# Minibinder variants against a Haemophilus influenzae ferritin-like protein

Target sequence: MLSENVVKLLNDQMNLEFYSSNLYLQMSAWCDQQGFEGTAKFLSVHAAEEMQHMRKLFTYLNETGSLAVISAIEAPAHEYKSLKEVIETTYEHEKLITSKINELVGKTFEEKDYSAFNFLQWYVEEQHEEEKLFSSILDKLNFLGEDGKGLFLIDKDLGNLSTKA

Starting binder sequence: YSAADKARLRRAADEALQLFQDELDEVDRDFVANGGANLGYYLQFRRELEAAAASLTRRMDQLMAN

Computed backbone of the complex, before any changes:
Amino acid sequence: MLSENVVKLLNDQMNLEFYSSNLYLQMSAWCDQQGFEGTAKFLSVHAAEEMQHMRKLFTYLNETGSLAVISAIEAPAHEYKSLKEVIETTYEHEKLITSKINELVGKTFEEKDYSAFNFLQWYVEEQHEEEKLFSSILDKLNFLGEDGKGLFLIDKDLGNLSTKA
Amino acid sequence: YSAADKARLRRAADEALQLFQDELDEVDRDFVANGGANLGYYLQFRRELEAAAASLTRRMDQLMAN
Repeated sequence: MLSENVVKLLNDQMNLEFYSSNLYLQMSAWCDQQGFEGTAKFLSVHAAEEMQHMRKLFTYLNETGSLAVISAIEAPAHEYKSLKEVIETTYEHEKLITSKINELVGKTFEEKDYSAFNFLQWYVEEQHEEEKLFSSILDKLNFLGEDGKGLFLIDKDLGNLSTKA
Repeated sequence: YSAADKARLRRAADEALQLFQDELDEVDRDFVANGGANLGYYLQFRRELEAAAASLTRRMDQLMAN
């Protein structure tokens, strides 16, 4: 049985993953409107992955006999100045998710809730891969440049990543 | 830049260079498939891609020297 504090933090994390799915889907729509079809596809696929992260927490809460509670989800930003701003925003958001996961992991360890601690290790590893992915994309964009050739190549690369995933 | 930062940036630069090389390969394949049409345009576009890749390599070498 989860403590009330762990239940609250797990629900907070579940709702953050829900927001993350909405954020990446909104960014996908913006990218598509700008003609970045490869990036739009990549972000749409990633939005679905964030929903699976949300569902994993939802299922865990239910399996422990706790109540999964979906809260009000804030509307994500829908205007961006550039493709680079979109990628920077995804990277900063993934770092925020990582910090929240680490706080939650620390709390479960402090409370000696080793079952919840163990469950969360999947998220710890997932965040390592997410931060690596988005920092790599941002670094590549910086080397390719933000002229037409650079943007074309990064957009093509991101579209290919989603197809091969 | 730390050693870890340089390693990360080297990987990103190598991947960006690979994107340029893949595009060059595609352009070459398309030129052959189209029977060698538009030779002047093909050669100019090819030179531009090679120059961009060379510029990237120089920028990375300068970054690594610091």

The target was the probable bacterial non-heme ferritin-like protein of Haemophilus influenzae. The site lay on target helices and comprised hydrophobic F143, L144, F152 and L153, charged D139, K140, K149, K156 and D157, and S135, S136, N142 and G150. The binder had 66 residues, with two helices joined by a loop.

All structures, and every judgment of how a mutation affected binding, were computed rather than measured. Each variant was made from and compared with the baseline, the best design up to that point.

## 1. A13S

Binder A13, in helix 1, had no assignable contacts because the starting design could not be placed reliably on the target. The variant ranked worse and was dropped. Its placement was also uncertain, so contacts offered no explanation.

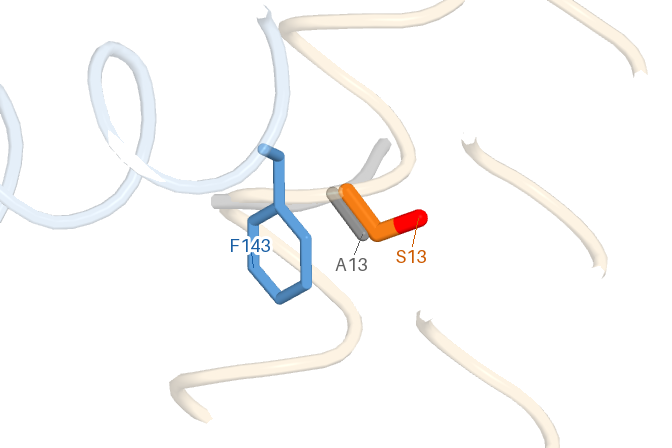
A13S near target F143, with the old side chain gray, the new one orange and the target's residues blue. Here and below, any dashes link polar atoms that lie close in one sampled model; only those that persist from model to model count as bonds in the text.

## 2. R59Q

Binder R59, in helix 2, likewise had no dependable contacts. The mutation gave a predicted gain and entered the baseline. Q59 rested against target F143 in a now credible pose. A shorter, neutral side chain may suit the edge of this aromatic ring better than arginine.

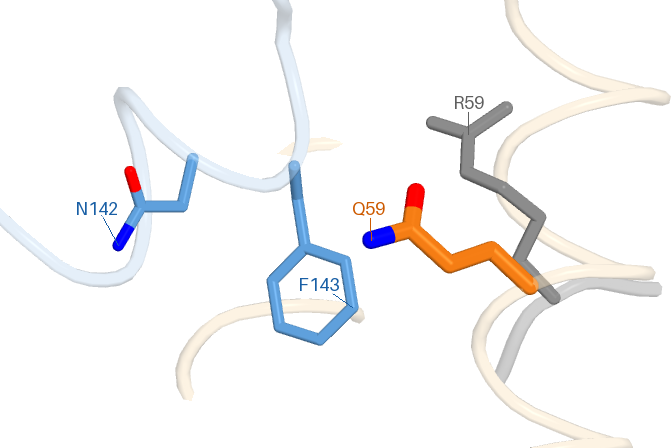
R59Q with target N142 and F143.

## 3. A13S

In the baseline containing Q59, binder A13 lay against target F143. The serine variant was expected to be a weaker binder and was not kept. It no longer had a well-defined pose. In this background, alanine's nonpolar methyl and stronger helix preference may have mattered.

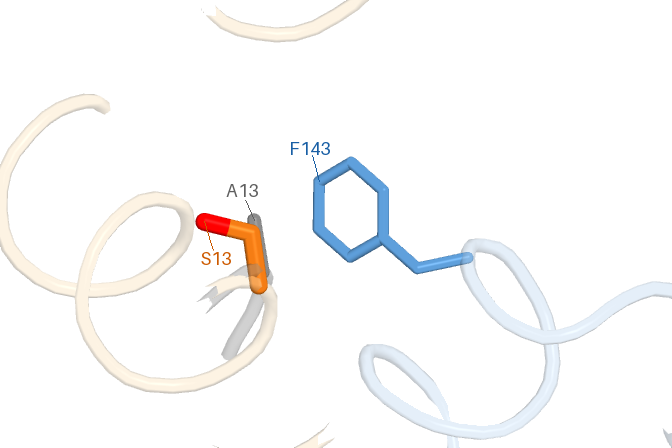
A13S beside target F143.

## 4. E15Q

Binder E15, in helix 1, packed against target K140 and formed a salt bridge with it. The variant ranked about the same, and the baseline stood. Q15 kept the packing without the charge pair, while binder L19 lost contact with target L144. The salt bridge apparently contributed little.

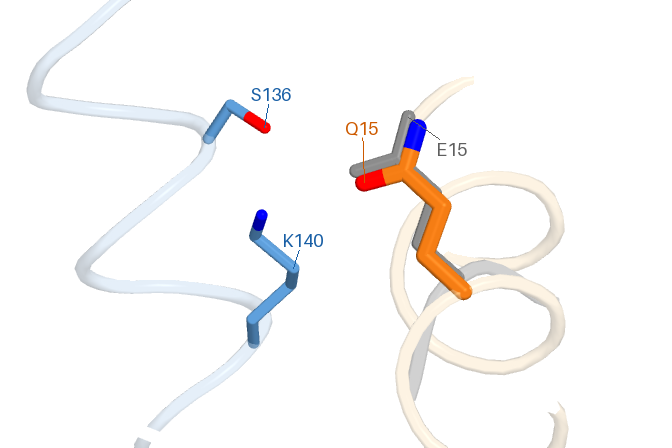
E15Q with target S136 and K140.

## 5. R8N, A12Q and E15Y

On helix 1, binder R8 formed a salt bridge with target D139, binder A12 touched target D139 and F143, and binder E15 paired with target K140. The variant ranked far worse and was discarded. No trustworthy pose remained. Removing both charge pairs while enlarging a close-fitting alanine may have unseated the helix, but the effects could not be separated.

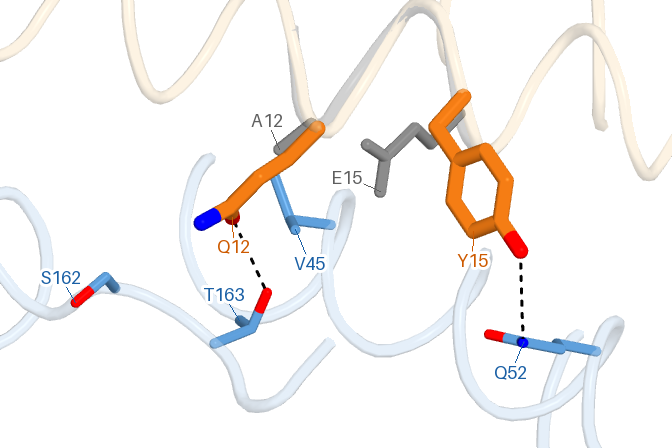
A12Q and E15Y with target V45, Q52, S162 and T163, the old binder laid onto the new pose.

## 6. A13V

Binder A13 presented its methyl group to target F143. Valine brought a large predicted loss and was rejected. The binder could no longer be placed with confidence. Valine branches next to the backbone and favors helices less than alanine, so it may have crowded or strained this position.

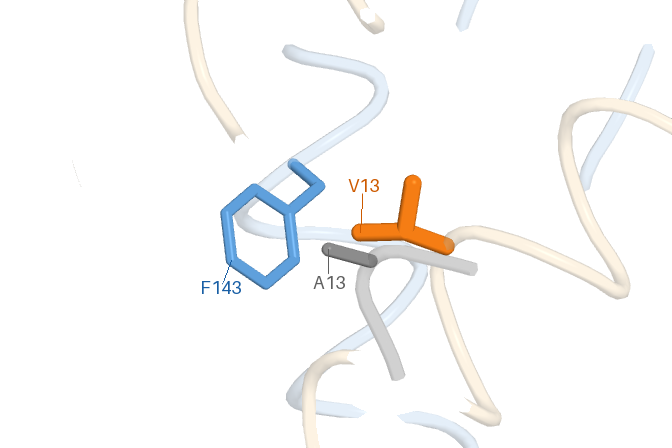
A13V beside target F143.

## 7. A13S, F20I and L56V

Binder A13 and L56, on different helices, both touched target F143, while binder F20 in helix 1 lay against target L144 and L153. The variant ranked far better, and all three mutations were carried forward.

S13 and V56 still met target F143, and I20 touched only target L144. Binder Q59 gained a hydrogen bond to the backbone of target F143, and binder M60 began packing on that residue, although binder L19 left target L144. The smaller side chains at 20 and 56 may have let the helices settle more closely. Serine alone had ranked worse twice, so it may have been either helpful in this new setting or merely tolerated.

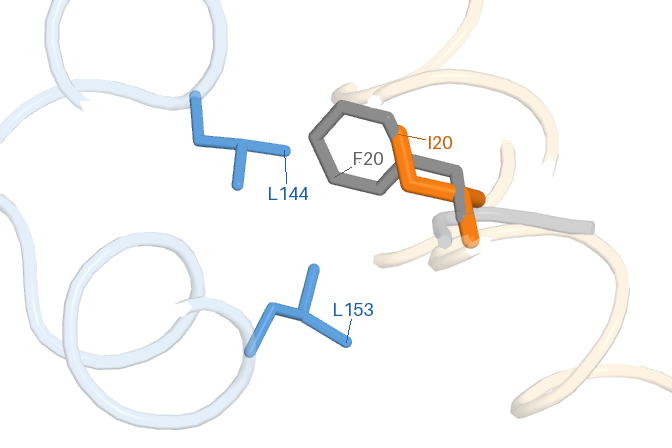
F20I with target L144 and L153.

## 8. E48H

Binder E48, in helix 2, lay alongside target K149. The variant ranked worse, so glutamate stayed. H48 kept that contact, but binder R11 came close to the like-charged target K132. This repulsion, and the removal of a negative charge beside a lysine, may account for the predicted loss.

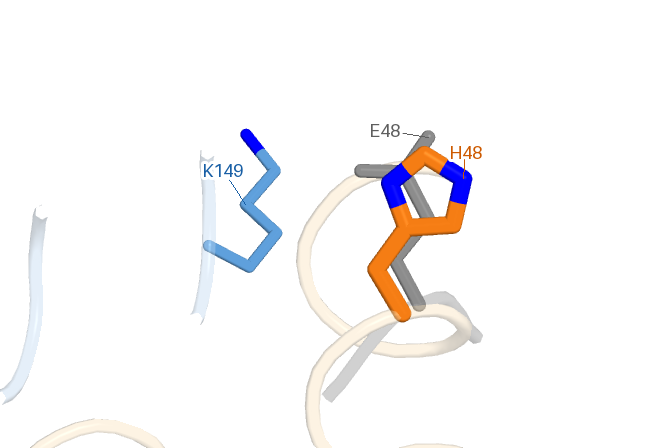
E48H beside target K149.

## 9. A52L

Binder A52, in helix 2, only grazed target K149. The variant was expected to be a slightly stronger binder and became the baseline. L52 reached both target L144 and K149, probably filling space between the leucine and the hydrocarbon stem of the lysine.

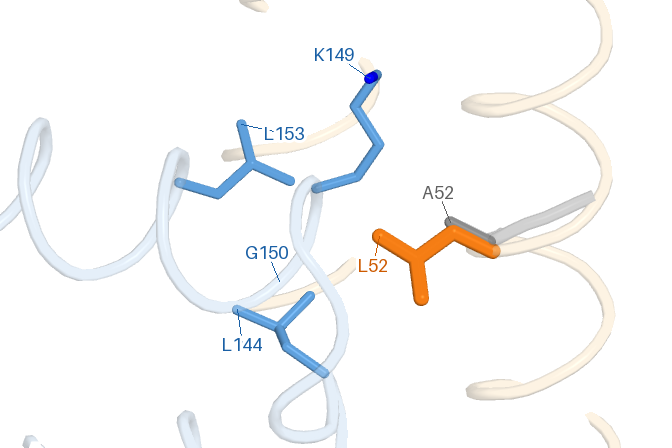
A52L with target L144, K149, G150 and L153.

## 10. F45Q

Binder F45, in helix 2, leaned on target K149. Glutamine gave a slight predicted gain and was retained. Q45 formed a hydrogen bond with that lysine, while binder E48 lost a salt bridge to it. Either the new polar contact or the removal of a bulky ring could have helped.

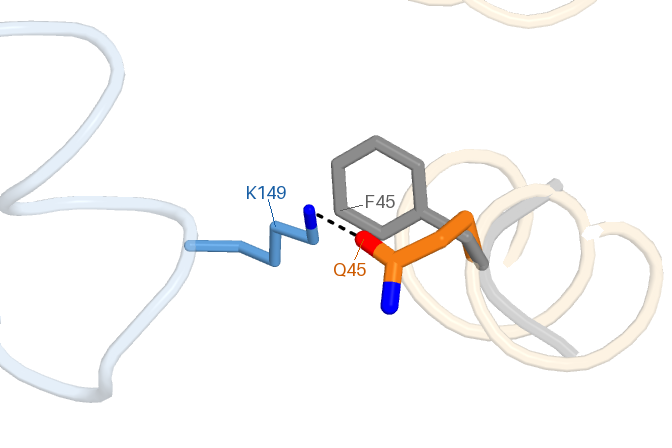
F45Q beside target K149.

## 11. V56I

Binder V56 sat against target F143. The variant ranked slightly worse, and valine remained. I56 held the same contact and binder E15 gained a hydrogen bond to target S136, but binder L52 lost its packing on target K149, as did binder L63 on target F143. The extra carbon may have nudged helix 2 away.

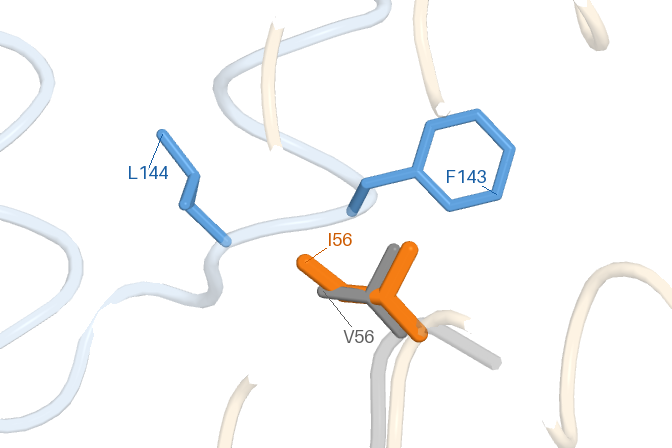
V56I with target F143 and L144.

## 12. R8Y, E15D and Q59L

Binder R8 and E15 formed salt bridges with target D139 and K140, respectively. Binder Q59 packed on target F143 and hydrogen-bonded to its backbone. The variant showed a large predicted loss and was set aside.

Y8 packed on and hydrogen-bonded to target S135 and D139, and also bonded to the backbone of target S135 and S136. D15 and L59 kept only their packing. Binder L9, A12 and L52 lost contact with target F143, D139 and K149, respectively. Tyrosine's new bonds apparently could not offset these losses, though no single mutation could be blamed.

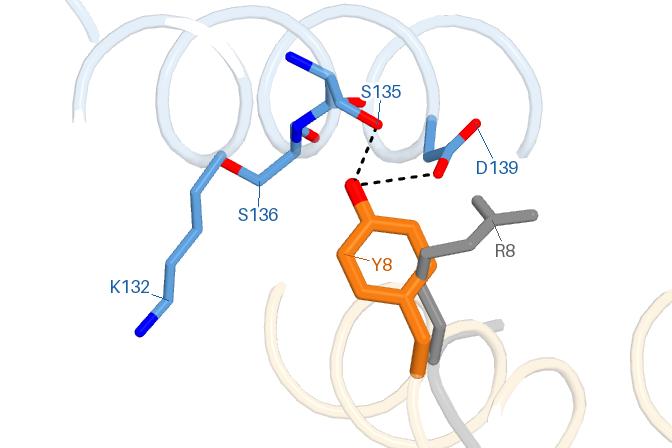
R8Y with target K132, S135, S136 and D139.

## 13. L63I

Binder L63, near the end of helix 2, touched target F143. The variant ranked better and became the baseline. I63 had the same partner, so the contacts did not explain the predicted gain. Its different branching may fit the ring more closely.

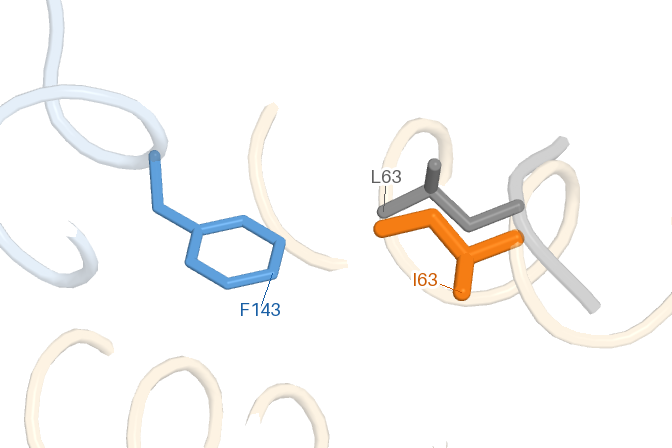
L63I beside target F143.

## 14. L9D, A16I and E26W

Along helix 1, binder L9 touched target D139 and F143, binder A16 touched target L144, and binder E26 formed a salt bridge with target K156. The variant was expected to be a weaker binder and was dropped.

D9 touched only target F143, I16 spanned target K140, F143 and L144, and W26 scarcely reached target K156. Nearby packing shifted, and binder R8 lost its salt bridge to target D139. An acid placed near that aspartate, added bulk at 16 and the missing charge pairs were all plausible causes.

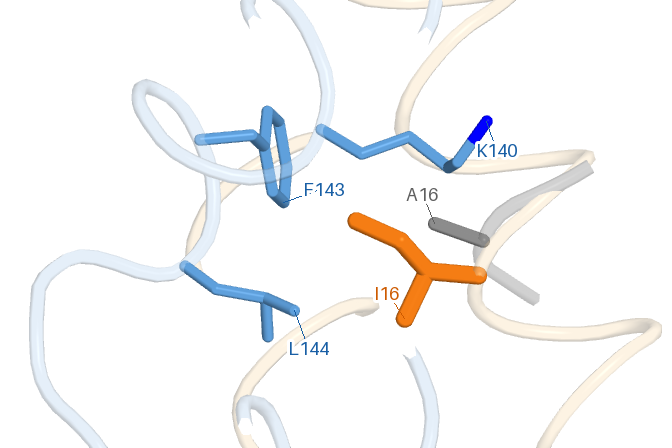
A16I with target K140, F143 and L144.

## 15. N38D

Binder N38, in the loop, made no consistent contact with the target. The ranking was essentially unchanged, and asparagine stayed. D38 found no stable partner either, which probably explains why the added charge mattered little.

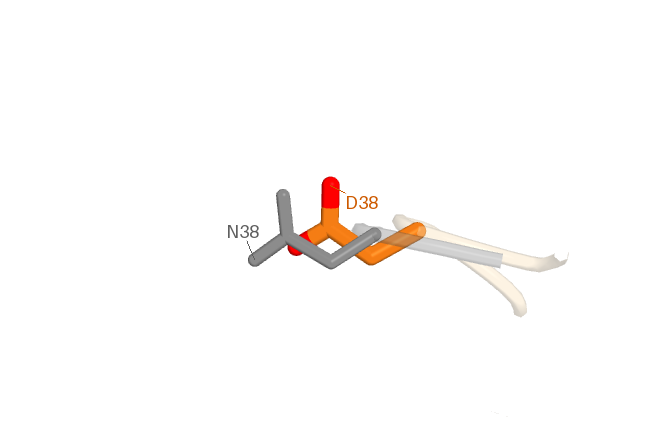
N38D, with no target residue close enough to be drawn.

## 16. Q45L

Binder Q45 hydrogen-bonded to target K149. The variant ranked about level with the baseline and was not adopted. L45 packed against the lysine instead. The hydrogen bond thus seemed replaceable, suggesting that the earlier predicted gain here owed more to removing phenylalanine.

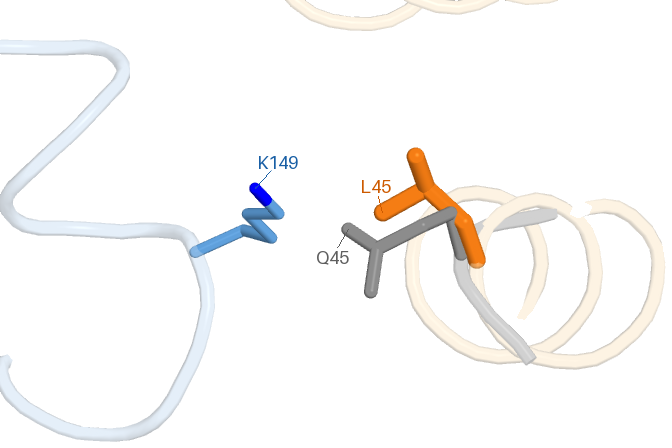
Q45L beside target K149.

## Final design and what the predictions favor

The best design came from variant 13. It carried A13S, F20I, F45Q, A52L, L56V, R59Q and L63I, ranked far better than the start and had a confidently predicted interface.

Final binder sequence: YSAADKARLRRASDEALQLIQDELDEVDRDFVANGGANLGYYLQQRRELEALAASVTRQMDQIMAN

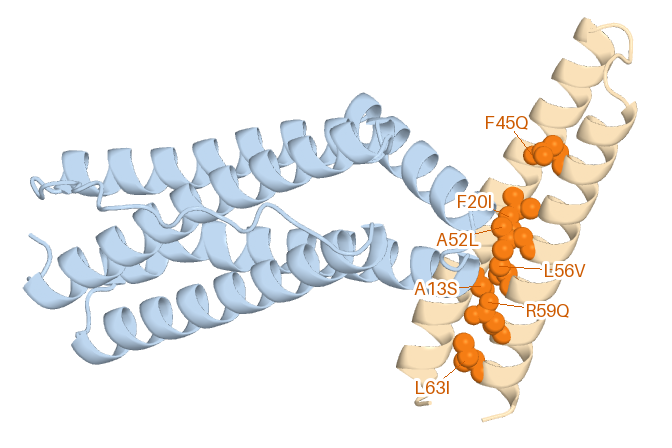
The whole final complex, with the target pale blue, the binder pale orange and the side chains that differ from the start as orange spheres.

The predictions favored a close, mostly nonpolar enclosure of target F143, built from binder L9, A12, S13, V56, Q59, M60 and I63. Shape mattered: isoleucine ranked above leucine at 63, and valine slightly above isoleucine at 56. Glutamine suited 59, where it could both pack and bond to the target backbone. Position 13 favored a small side chain, with serine ranking well only alongside I20 and V56. Next to this cluster, aliphatic binder A16, I20 and L52 covered target L144.

Complementary charges lined the rim. Binder R8 paired with target D139, binder E15 with target K140, and binder E23 and E26 with target K156, although the charge at 15 appeared dispensable. Beside target K149, the predictions preferred glutamate to histidine at binder position 48 and accepted glutamine or leucine at 45.

The rankings argued against added bulk at binder positions 13 and 56, and against combinations that removed several charge pairs while disturbing the packing around target F143, even when they created new contacts.